Mutating a minibinder against the CRISPR protein Cmr5

The binder covered a largely helical surface of Cmr5, a CRISPR type III-B/RAMP module-associated protein from the PVC group. Prolines, methionines, an alanine and a leucine formed a nonpolar patch there, bordered by lysines, an arginine and an aspartate. All structures and binding effects described here were computed, not measured.

Target sequence: MPLQNLEQVRAKHALEFARKVEERKVNASGKEGGDAMKKIPPMIMANGLLAAIAFAIEEKRKRDGSTDEMEPRSKGHRAIFNAIAEHLASPEIDITRGVTDAKSLINHLAEKDSNTLKLATDETLAWLGYARRFVSGGDGEGSELEEDVE

Starting binder, 69 residues: SEREERIAELEEQIQEVKQVMQRKWAEFQAAKAANGGHLSDEIEERFWDEMSELYNRYPDLKEELRALQ

The two are predicted to dock like this:
Amino acid sequence: MPLQNLEQVRAKHALEFARKVEERKVNASGKEGGDAMKKIPPMIMANGLLAAIAFAIEEKRKRDGSTDEMEPRSKGHRAIFNAIAEHLASPEIDITRGVTDAKSLINHLAEKDSNTLKLATDETLAWLGYARRFVSGGDGEGSELEEDVE
Amino acid sequence: SEREERIAELEEQIQEVKQVMQRKWAEFQAAKAANGGHLSDEIEERFWDEMSELYNRYPDLKEELRALQ
């Protein structure tokens, strides 16, 4: 079976993610998404992929006082790395077969050699190139200037 | 050759962007440590704006490099 063009696969998966953001199924745009799309690519460039994922899987205790109930410190970082995990594990990319989310992604990559980590890093940045363009406010434009329905 | 010279030039430009970003990150972390783990929202926002602008140079450089290899 012929492989799809990698640029087409990257764009397709990034558009699917952007649609979820637009439909408010995930919170990854603008200030309400913690500016995650703006911050993640530079964080990867400066500190590497593993450090960026580690930040994305951080959790905090919910304020409502629920015993031991946790939530992501940044919903936007988590949502984006969940999407990255799906992309990297997809049949067309197949870098991290079996990985389903950000937590399994870091566990998987932490056990791999440097070549696999480099491939995952390069592919993640390529996908983010498309995702930043498709997600509203992904290049750092502030939501204060483009307030929807307000 | 022209192709090899362009590849080397692109690799150098990518490394320069990366090195600048790494230095700015280290400076940001040192400033936070010097201030008890906190910086003003304005300083943090300016840092992330600058990092995003630096990163915006990377995708086109990487794509051109990939096309030549």
């Amino acid at each position: 079976m012929p492989l799809q063009n990698l640029e087409q696969v990257r764009a397709k998966h990034a558009l699917e993610f952007a649609r979820k953001v637009e439909e408010r199924k995930v919170n990854a745009s603008g200030k309400e998404g913690g500016d995650a799309m703006k911050k993640i690519p530079p964080m990867i460039m400066a500190n590497g992929l593993l450090a960026a994922i580690a930040f994305a899987i951080e959790e905090k205790r919910k304020r409502d006082g629920s015993t031991d109930e946790m939530e992501p410190r940044s919903k936007g970082h988590r949502a984006i790395f969940n999407a990255i995990a799906e992309h990297l594990a997809s049949p067309e990319i197949d870098i991290t077969r079996g990985v389903t989310d950000a937590k399994s992604l870091i566990n998987h990559l932490a056990e791999k050699d440097s070549n696999t980590l480099k491939l995952a890093t390069d592919e993640t940045l390529a996908w983010l190139g498309y995702a930043r363009r498709f997600v509203s406010g992904g290049d750092g434009e502030g939501s204060e200037l483009e307030e929807d329905v307000e | 050759s022209e192709r090899e010279e362009r590849i080397a030039e692109l690799e150098e430009q990518i490394q320069e962007v990366k090195q600048v970003m790494q230095r700015k990150w280290a400076e940001f972390q040192a400033a936070k440590a010097a201030n008890g783990g906190h910086l003003s929202d304005e300083i943090e926002e300016r840092f992330w704006d600058e990092m995003s602008e630096l990163y915006n140079r990377y995708p086109d450089l990487k794509e051109e490099l990939r096309a030549l290899q």

Binder helix 1 lay against target Pro42 and Met45 to Asn47, while helix 2 reached target Lys38, Pro41, Leu125 and Arg132, among others. Each mutant was made from the current lead, initially the starting binder, and compared with it. Residues belong to the binder unless marked as the target's.

1. The predicted consequence of Ser52Asn, Tyr58Asn and Lys62Arg was weakened binding. On helix 2, Asn52 kept the hydrogen bond to target Arg132 and added one to the target Lys38 backbone, while Arg62 only grazed the target. Asn58 lost tyrosine's packing on target Met45 and Leu125, plausibly the main cost.

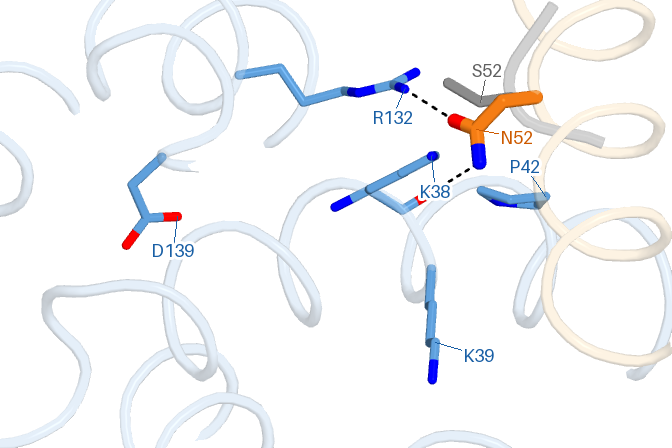
Ser52Asn near target Lys38, Pro42 and Arg132, with the old side chain gray, the new one orange and target residues blue. These views use one predicted model apiece and draw its polar contacts as dashes; the discussion ignores those that don't recur across predictions.

2. Following Val17Thr and Lys18Arg on helix 1, computed affinity decreased relative to the current lead. Position 17 made no lasting contact either way, and Arg18 rested on target Met45 as lysine had. The contacts did not explain the decline.

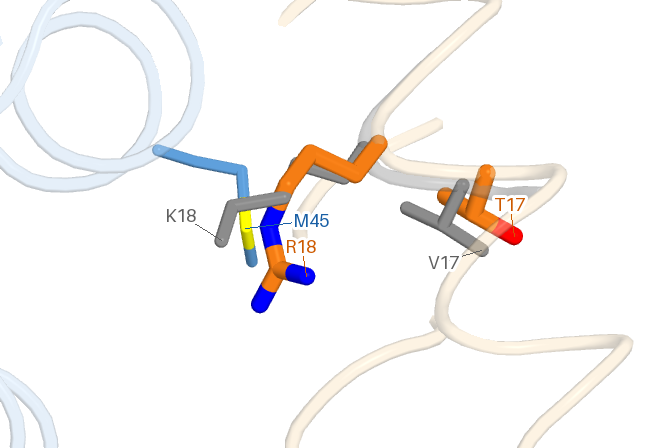
Lys18Arg and Val17Thr beside target Met45.

3. Under Glu45Leu and Asp49Phe, predicted affinity went down sharply, and no reliable binding mode emerged. Glu45 had brushed target Lys38, and Asp49 had formed a salt bridge with it. Replacing both helix 2 acids with nonpolar groups probably left that lysine without a partner.

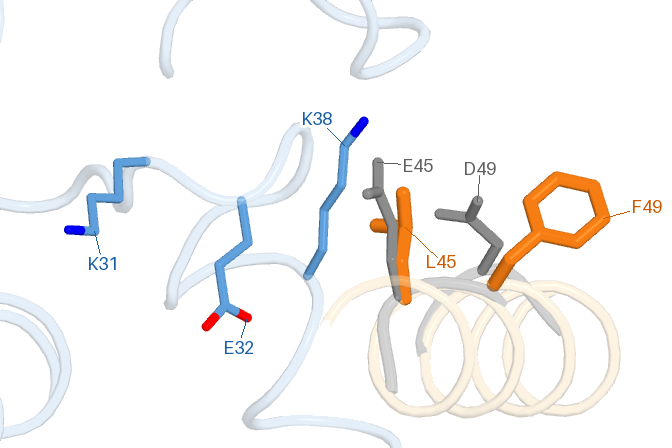
Glu45Leu and Asp49Phe near target Lys31, Glu32 and Lys38.

4. Tyr55His with Arg66Tyr greatly weakened modelled binding, leaving the binder's placement uncertain. Tyr55 had lain against target Pro41, Met45 and Arg132, a surface the smaller, more polar histidine might cover poorly. Arg66 had paired with target Glu7, so either helix 2 mutation could have contributed.

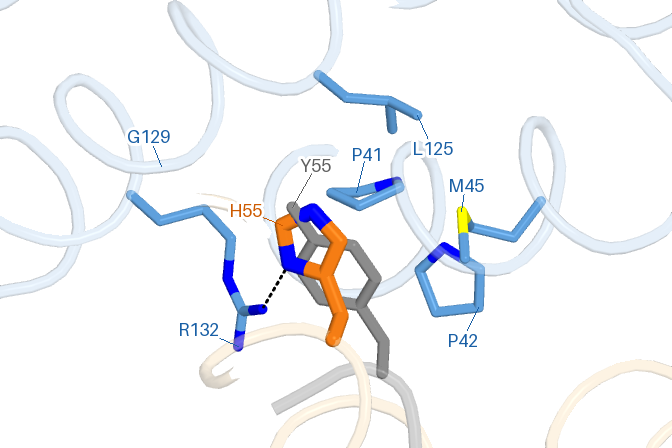
Tyr55His among target Pro41, Pro42, Met45, Leu125 and Arg132.

5. After Val17Thr, Gln29Glu and Ser52Asn, predicted affinity increased, and this mutant became the current lead. Thr17 now packed on target Met45, while position 29 stayed out of contact. Asn52 again bonded to target Arg132 and the target Lys38 backbone, as an amide that both accepts and donates hydrogen bonds can. Gln22 gained a bond to the target Ala46 backbone, although Trp25 lost its bond to target Asn47. Thr17 and Asn52 had each appeared in a poorer mutant, and no single mutation could be credited.

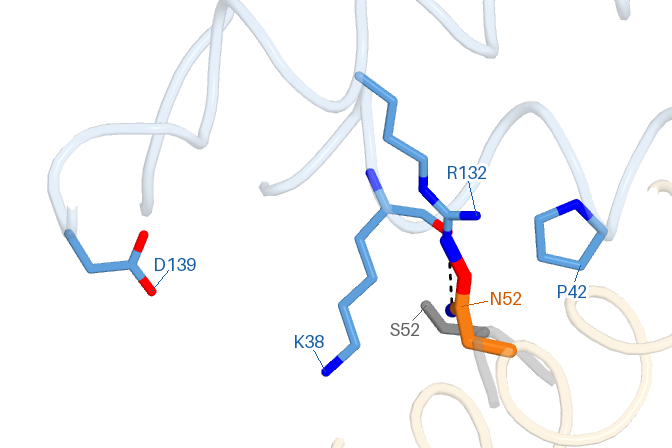
Ser52Asn with target Lys38, Pro42 and Arg132.

6. Under Trp48Glu, computed affinity fell steeply. The helix 2 tryptophan had spread across target Lys38, Lys39 and Pro42. Glutamate kept only the Lys39 contact and sat near the like charge of target Asp35, and the salt bridge from Asp49 disappeared. Despite its lysines, this site seemed to prefer a broad ring to another acid.

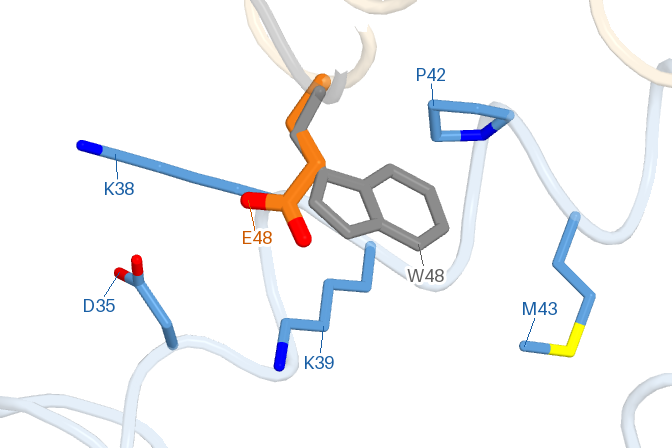
Trp48Glu near target Asp35, Lys38, Lys39 and Pro42.

7. The modelled consequence of Met21Gly was strengthened binding, and the mutation was carried forward. Methionine on helix 1 had packed on target Pro42 and Met45, whereas glycine merely skimmed target Ala46. However, Leu54 now reached target Met45. Glycine usually destabilizes helices, but removing bulk here may have let the surfaces fit more closely.

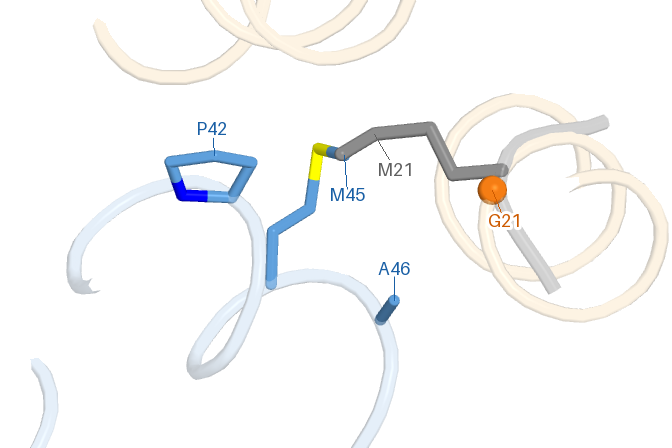
Met21Gly facing target Pro42, Met45 and Ala46.

8. Following Met51Arg and Tyr58Met, predicted affinity decreased greatly, with no dependable complex. On helix 2, Met51 had covered target Pro42, and Tyr58 had covered target Met45 and Leu125. A charge against proline and the loss of an aromatic face were both plausible penalties.

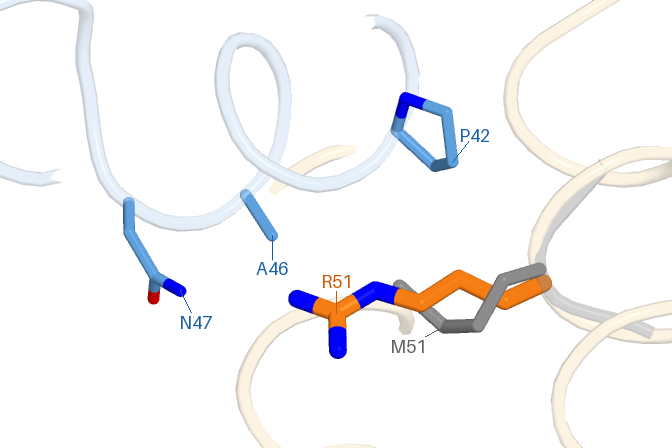
Met51Arg, overlaid on the earlier binding mode, near target Pro42, Ala46 and Asn47.

9. Under Tyr55Trp and Lys62His, modelled affinity went down markedly. Trp55 retained target Pro41, Pro42 and Met45 but exchanged Leu125 for Arg132. His62, shorter than lysine and mostly neutral, lost the salt bridge to target Asp122. A new hydrogen bond from Asn56 to target Arg132 evidently did not compensate.

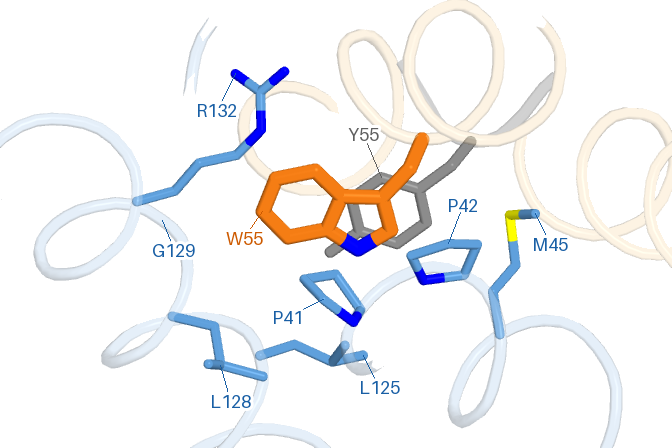
Tyr55Trp among target Pro41, Pro42, Met45, Leu125 and Arg132.

10. The predicted consequence of Gln22Asp, Trp25Val and Asn52Tyr was much weaker binding, without a trustworthy pose. Gln22 had bonded to the target Ala46 backbone, Trp25 had packed on target Met43, and Asn52 had linked target Lys38 and Arg132. Shorter side chains on helix 1 and a bulky ring on helix 2 may have disrupted any of these.

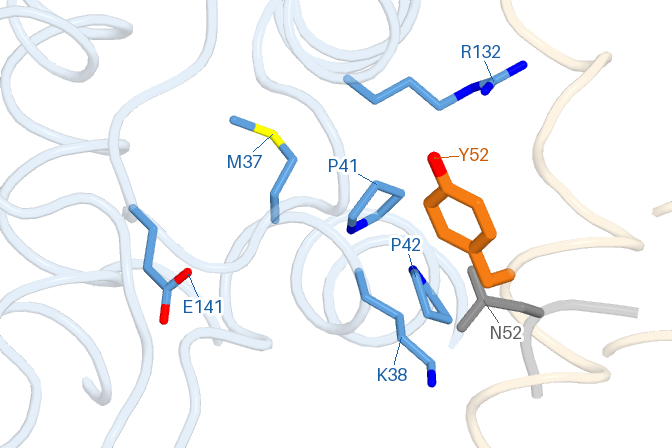
Asn52Tyr near target Lys38, Pro41, Pro42 and Arg132.

11. With Lys18Leu and Tyr58Val, computed affinity dropped far below that of the current lead. Leu18 packed on target Met45, which lysine had only grazed. Val58, however, hardly reached Met45 and lost target Leu125, suggesting that nonpolar character at 58 was insufficient without tyrosine's size and shape.

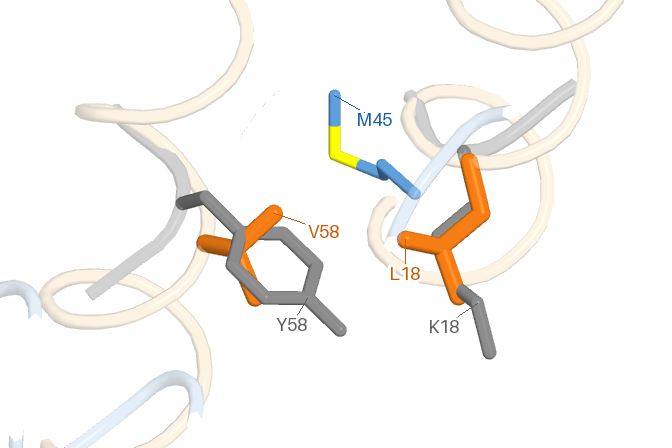
Tyr58Val and Lys18Leu beside target Met45, with the earlier binder overlaid on the new pose.

12. Under Lys18Tyr, Gln22Asn and Tyr55Arg, predicted affinity plunged, and the binder could not be placed reliably. Arginine replaced the ring seated on the target's nonpolar patch, and Asn22 may have been too short for the bond to target Ala46. The part played by Tyr18 could not be separated.

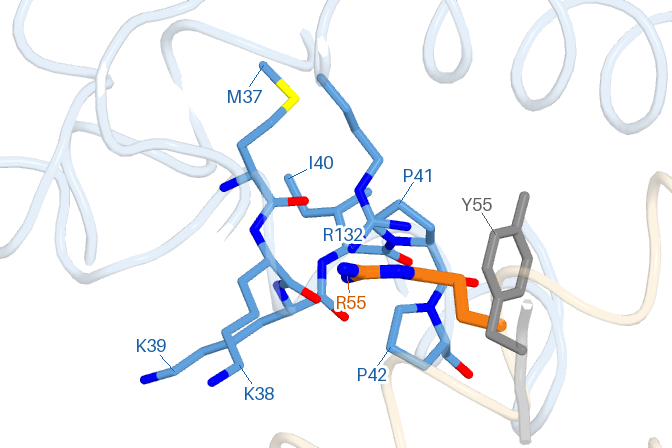
Tyr55Arg, overlaid on the earlier binding mode, near target Lys38, Pro41, Pro42 and Arg132.

13. The computed consequence of Gly21Ala was essentially preserved binding, and the current lead kept its glycine. The added methyl packed on target Ala46, while Leu54 lost touch with target Met45. This looked like an even trade, consistent with position 21 favoring a small residue.

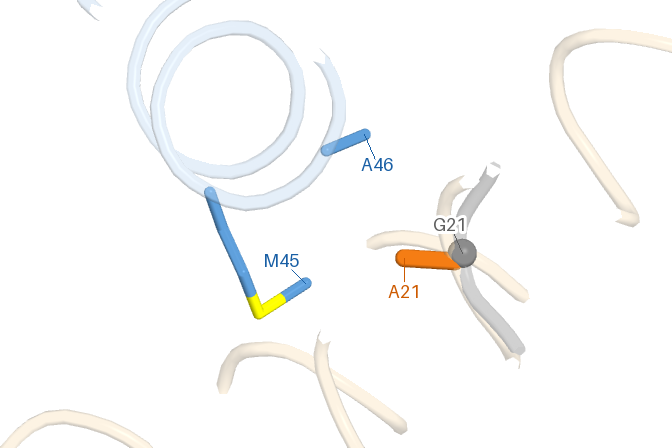
Gly21Ala beside target Met45 and Ala46.

14. Following Trp25Glu, Ile43Glu and Tyr58Asp, modelled affinity decreased severely, and no credible pose remained. Acids replaced the rings that had covered target Met43, Met45 and Leu125, nonpolar partners ill suited to a charge. Ile43, on helix 2, had made no stable target contact.

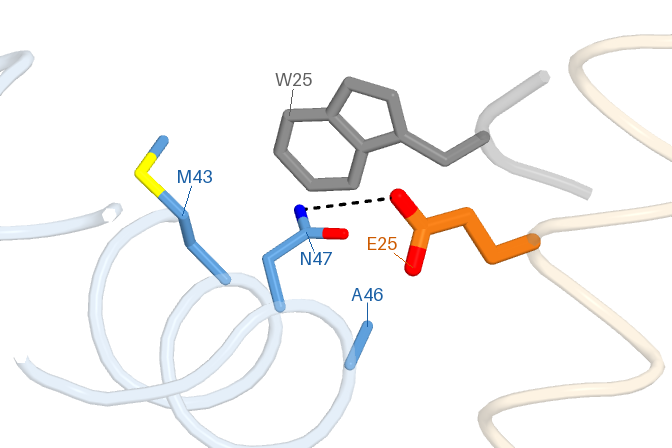
Trp25Glu near target Met43, Ala46 and Asn47.

15. Under Tyr55Phe, predicted affinity went down a long way. Phenylalanine kept target Pro41 and Leu125 and gained Arg132, but lost Pro42 and Met45. Only a hydroxyl had been removed, and no hydrogen bond from it was apparent, so it may have mattered by helping to seat the ring.

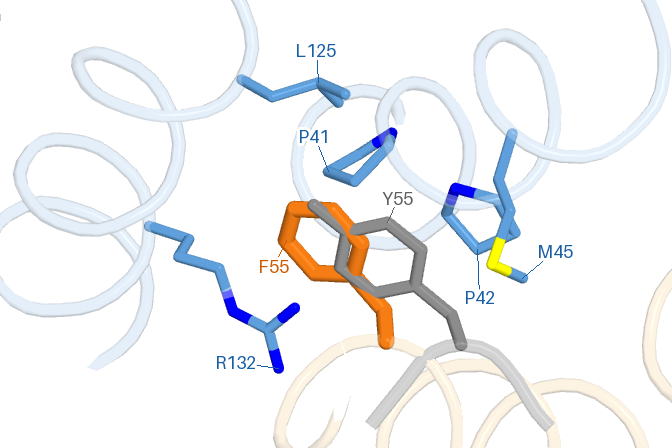
Tyr55Phe among target Pro41, Pro42, Met45, Leu125 and Arg132.

16. Thr17Val, Gln22Pro and Tyr58Arg weakened computed binding and changed the pose. Val17 and Pro22 made no lasting contact, and proline could neither replace glutamine's bond to target Ala46 nor easily fit a helix. Arg58 left the nonpolar patch, forming a salt bridge with target Glu22 and packing on target Gly137.

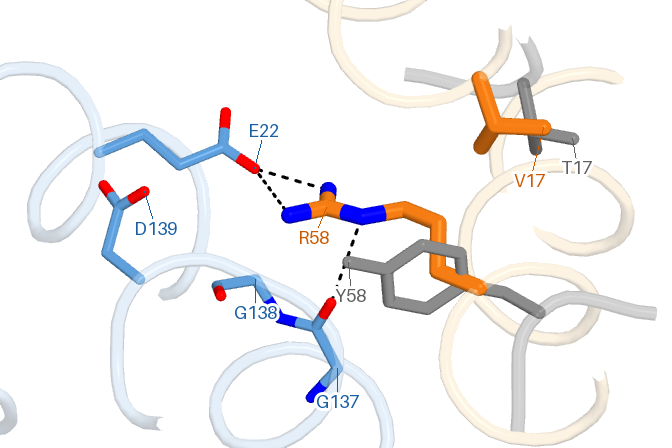
Tyr58Arg and Thr17Val with target Glu22 and Gly137 to Asp139, the earlier binder overlaid on the new pose.

17. After Lys18Tyr and Arg66Ile, predicted affinity decreased steeply. Tyr18 packed on target Met45, but Leu54 lost that contact and Gln22 lost its bond to target Ala46, despite new contacts elsewhere. Position 66 had no steady partner before or after. The ring may have crowded its neighbors, although neither mutation was tested alone.

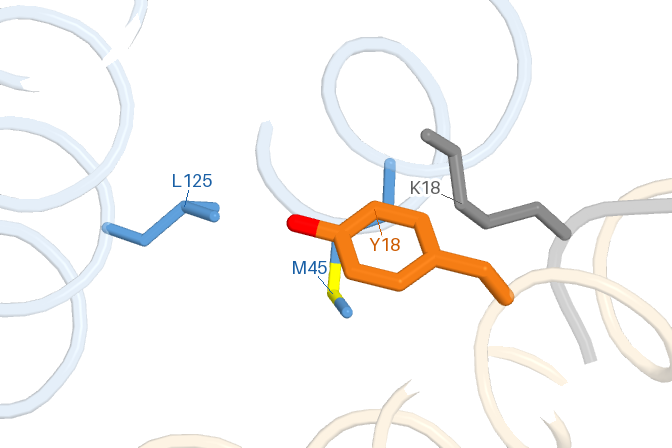
Lys18Tyr with target Met45 and Leu125.

18. Under Lys18Arg and Lys62Arg, modelled affinity went up, and both mutations were kept. Arg18 donated a hydrogen bond to the target Met45 backbone, where lysine had made only glancing contact. Arg62 maintained the salt bridge to target Asp122, against which Arg66 now packed. Arginine's long reach and broad hydrogen-bonding group may have helped. Both mutations had appeared in poorer mutants, so their value probably depended on the surrounding sequence.

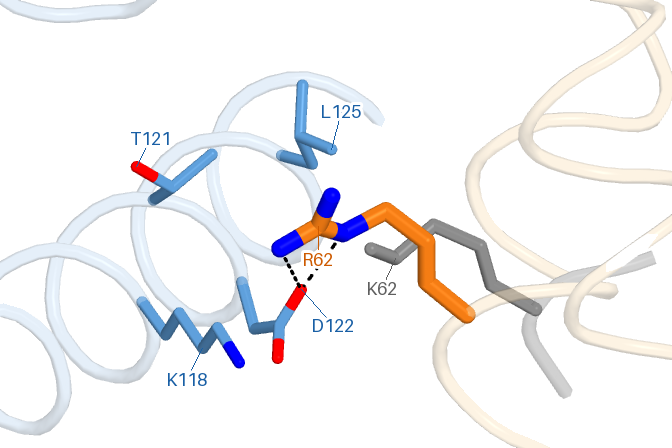
Lys62Arg near target Lys118, Thr121, Asp122 and Leu125.

Mutant 18 was the best design overall, carrying Val17Thr, Lys18Arg, Met21Gly, Gln29Glu, Ser52Asn and Lys62Arg. It was predicted to bind far better than the starting binder, with a confidently modelled interface.

Final sequence: SEREERIAELEEQIQETRQVGQRKWAEFEAAKAANGGHLSDEIEERFWDEMNELYNRYPDLREELRALQ

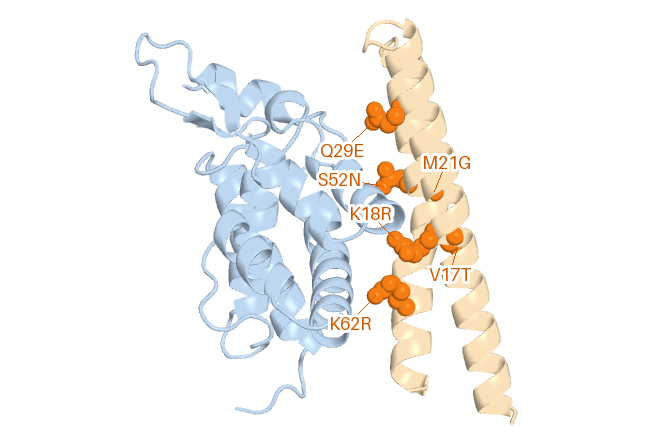
The final complex, with the target pale blue, the binder pale orange and side chains differing from the start as orange spheres.

The predictions favored broad side chains over the target's nonpolar patch. Tyr55 covered target Pro41, Pro42, Met45 and Leu125, and Trp48 covered target Lys38, Lys39 and Pro42; a single mutation at either position was very costly. Trp25, Met51, Leu54 and Tyr58 completed the packing. Every mutant that replaced Tyr58 fared worse, although always alongside other mutations. At position 21, a small residue was preferred to methionine.

Around this patch, the predictions favored hydrogen-bond donors that reached the target backbone: Arg18 to Met45, Gln22 to Ala46 and Asn52 to Lys38, with Asn52 also engaging target Arg132. They also favored complementary charges, with Asp49 opposite target Lys38, and Arg62 and Arg66 opposite target Asp122. They argued against trading the interface's aromatic rings for small or charged groups, removing the acids beside target Lys38, or replacing Tyr55 even with another aromatic residue.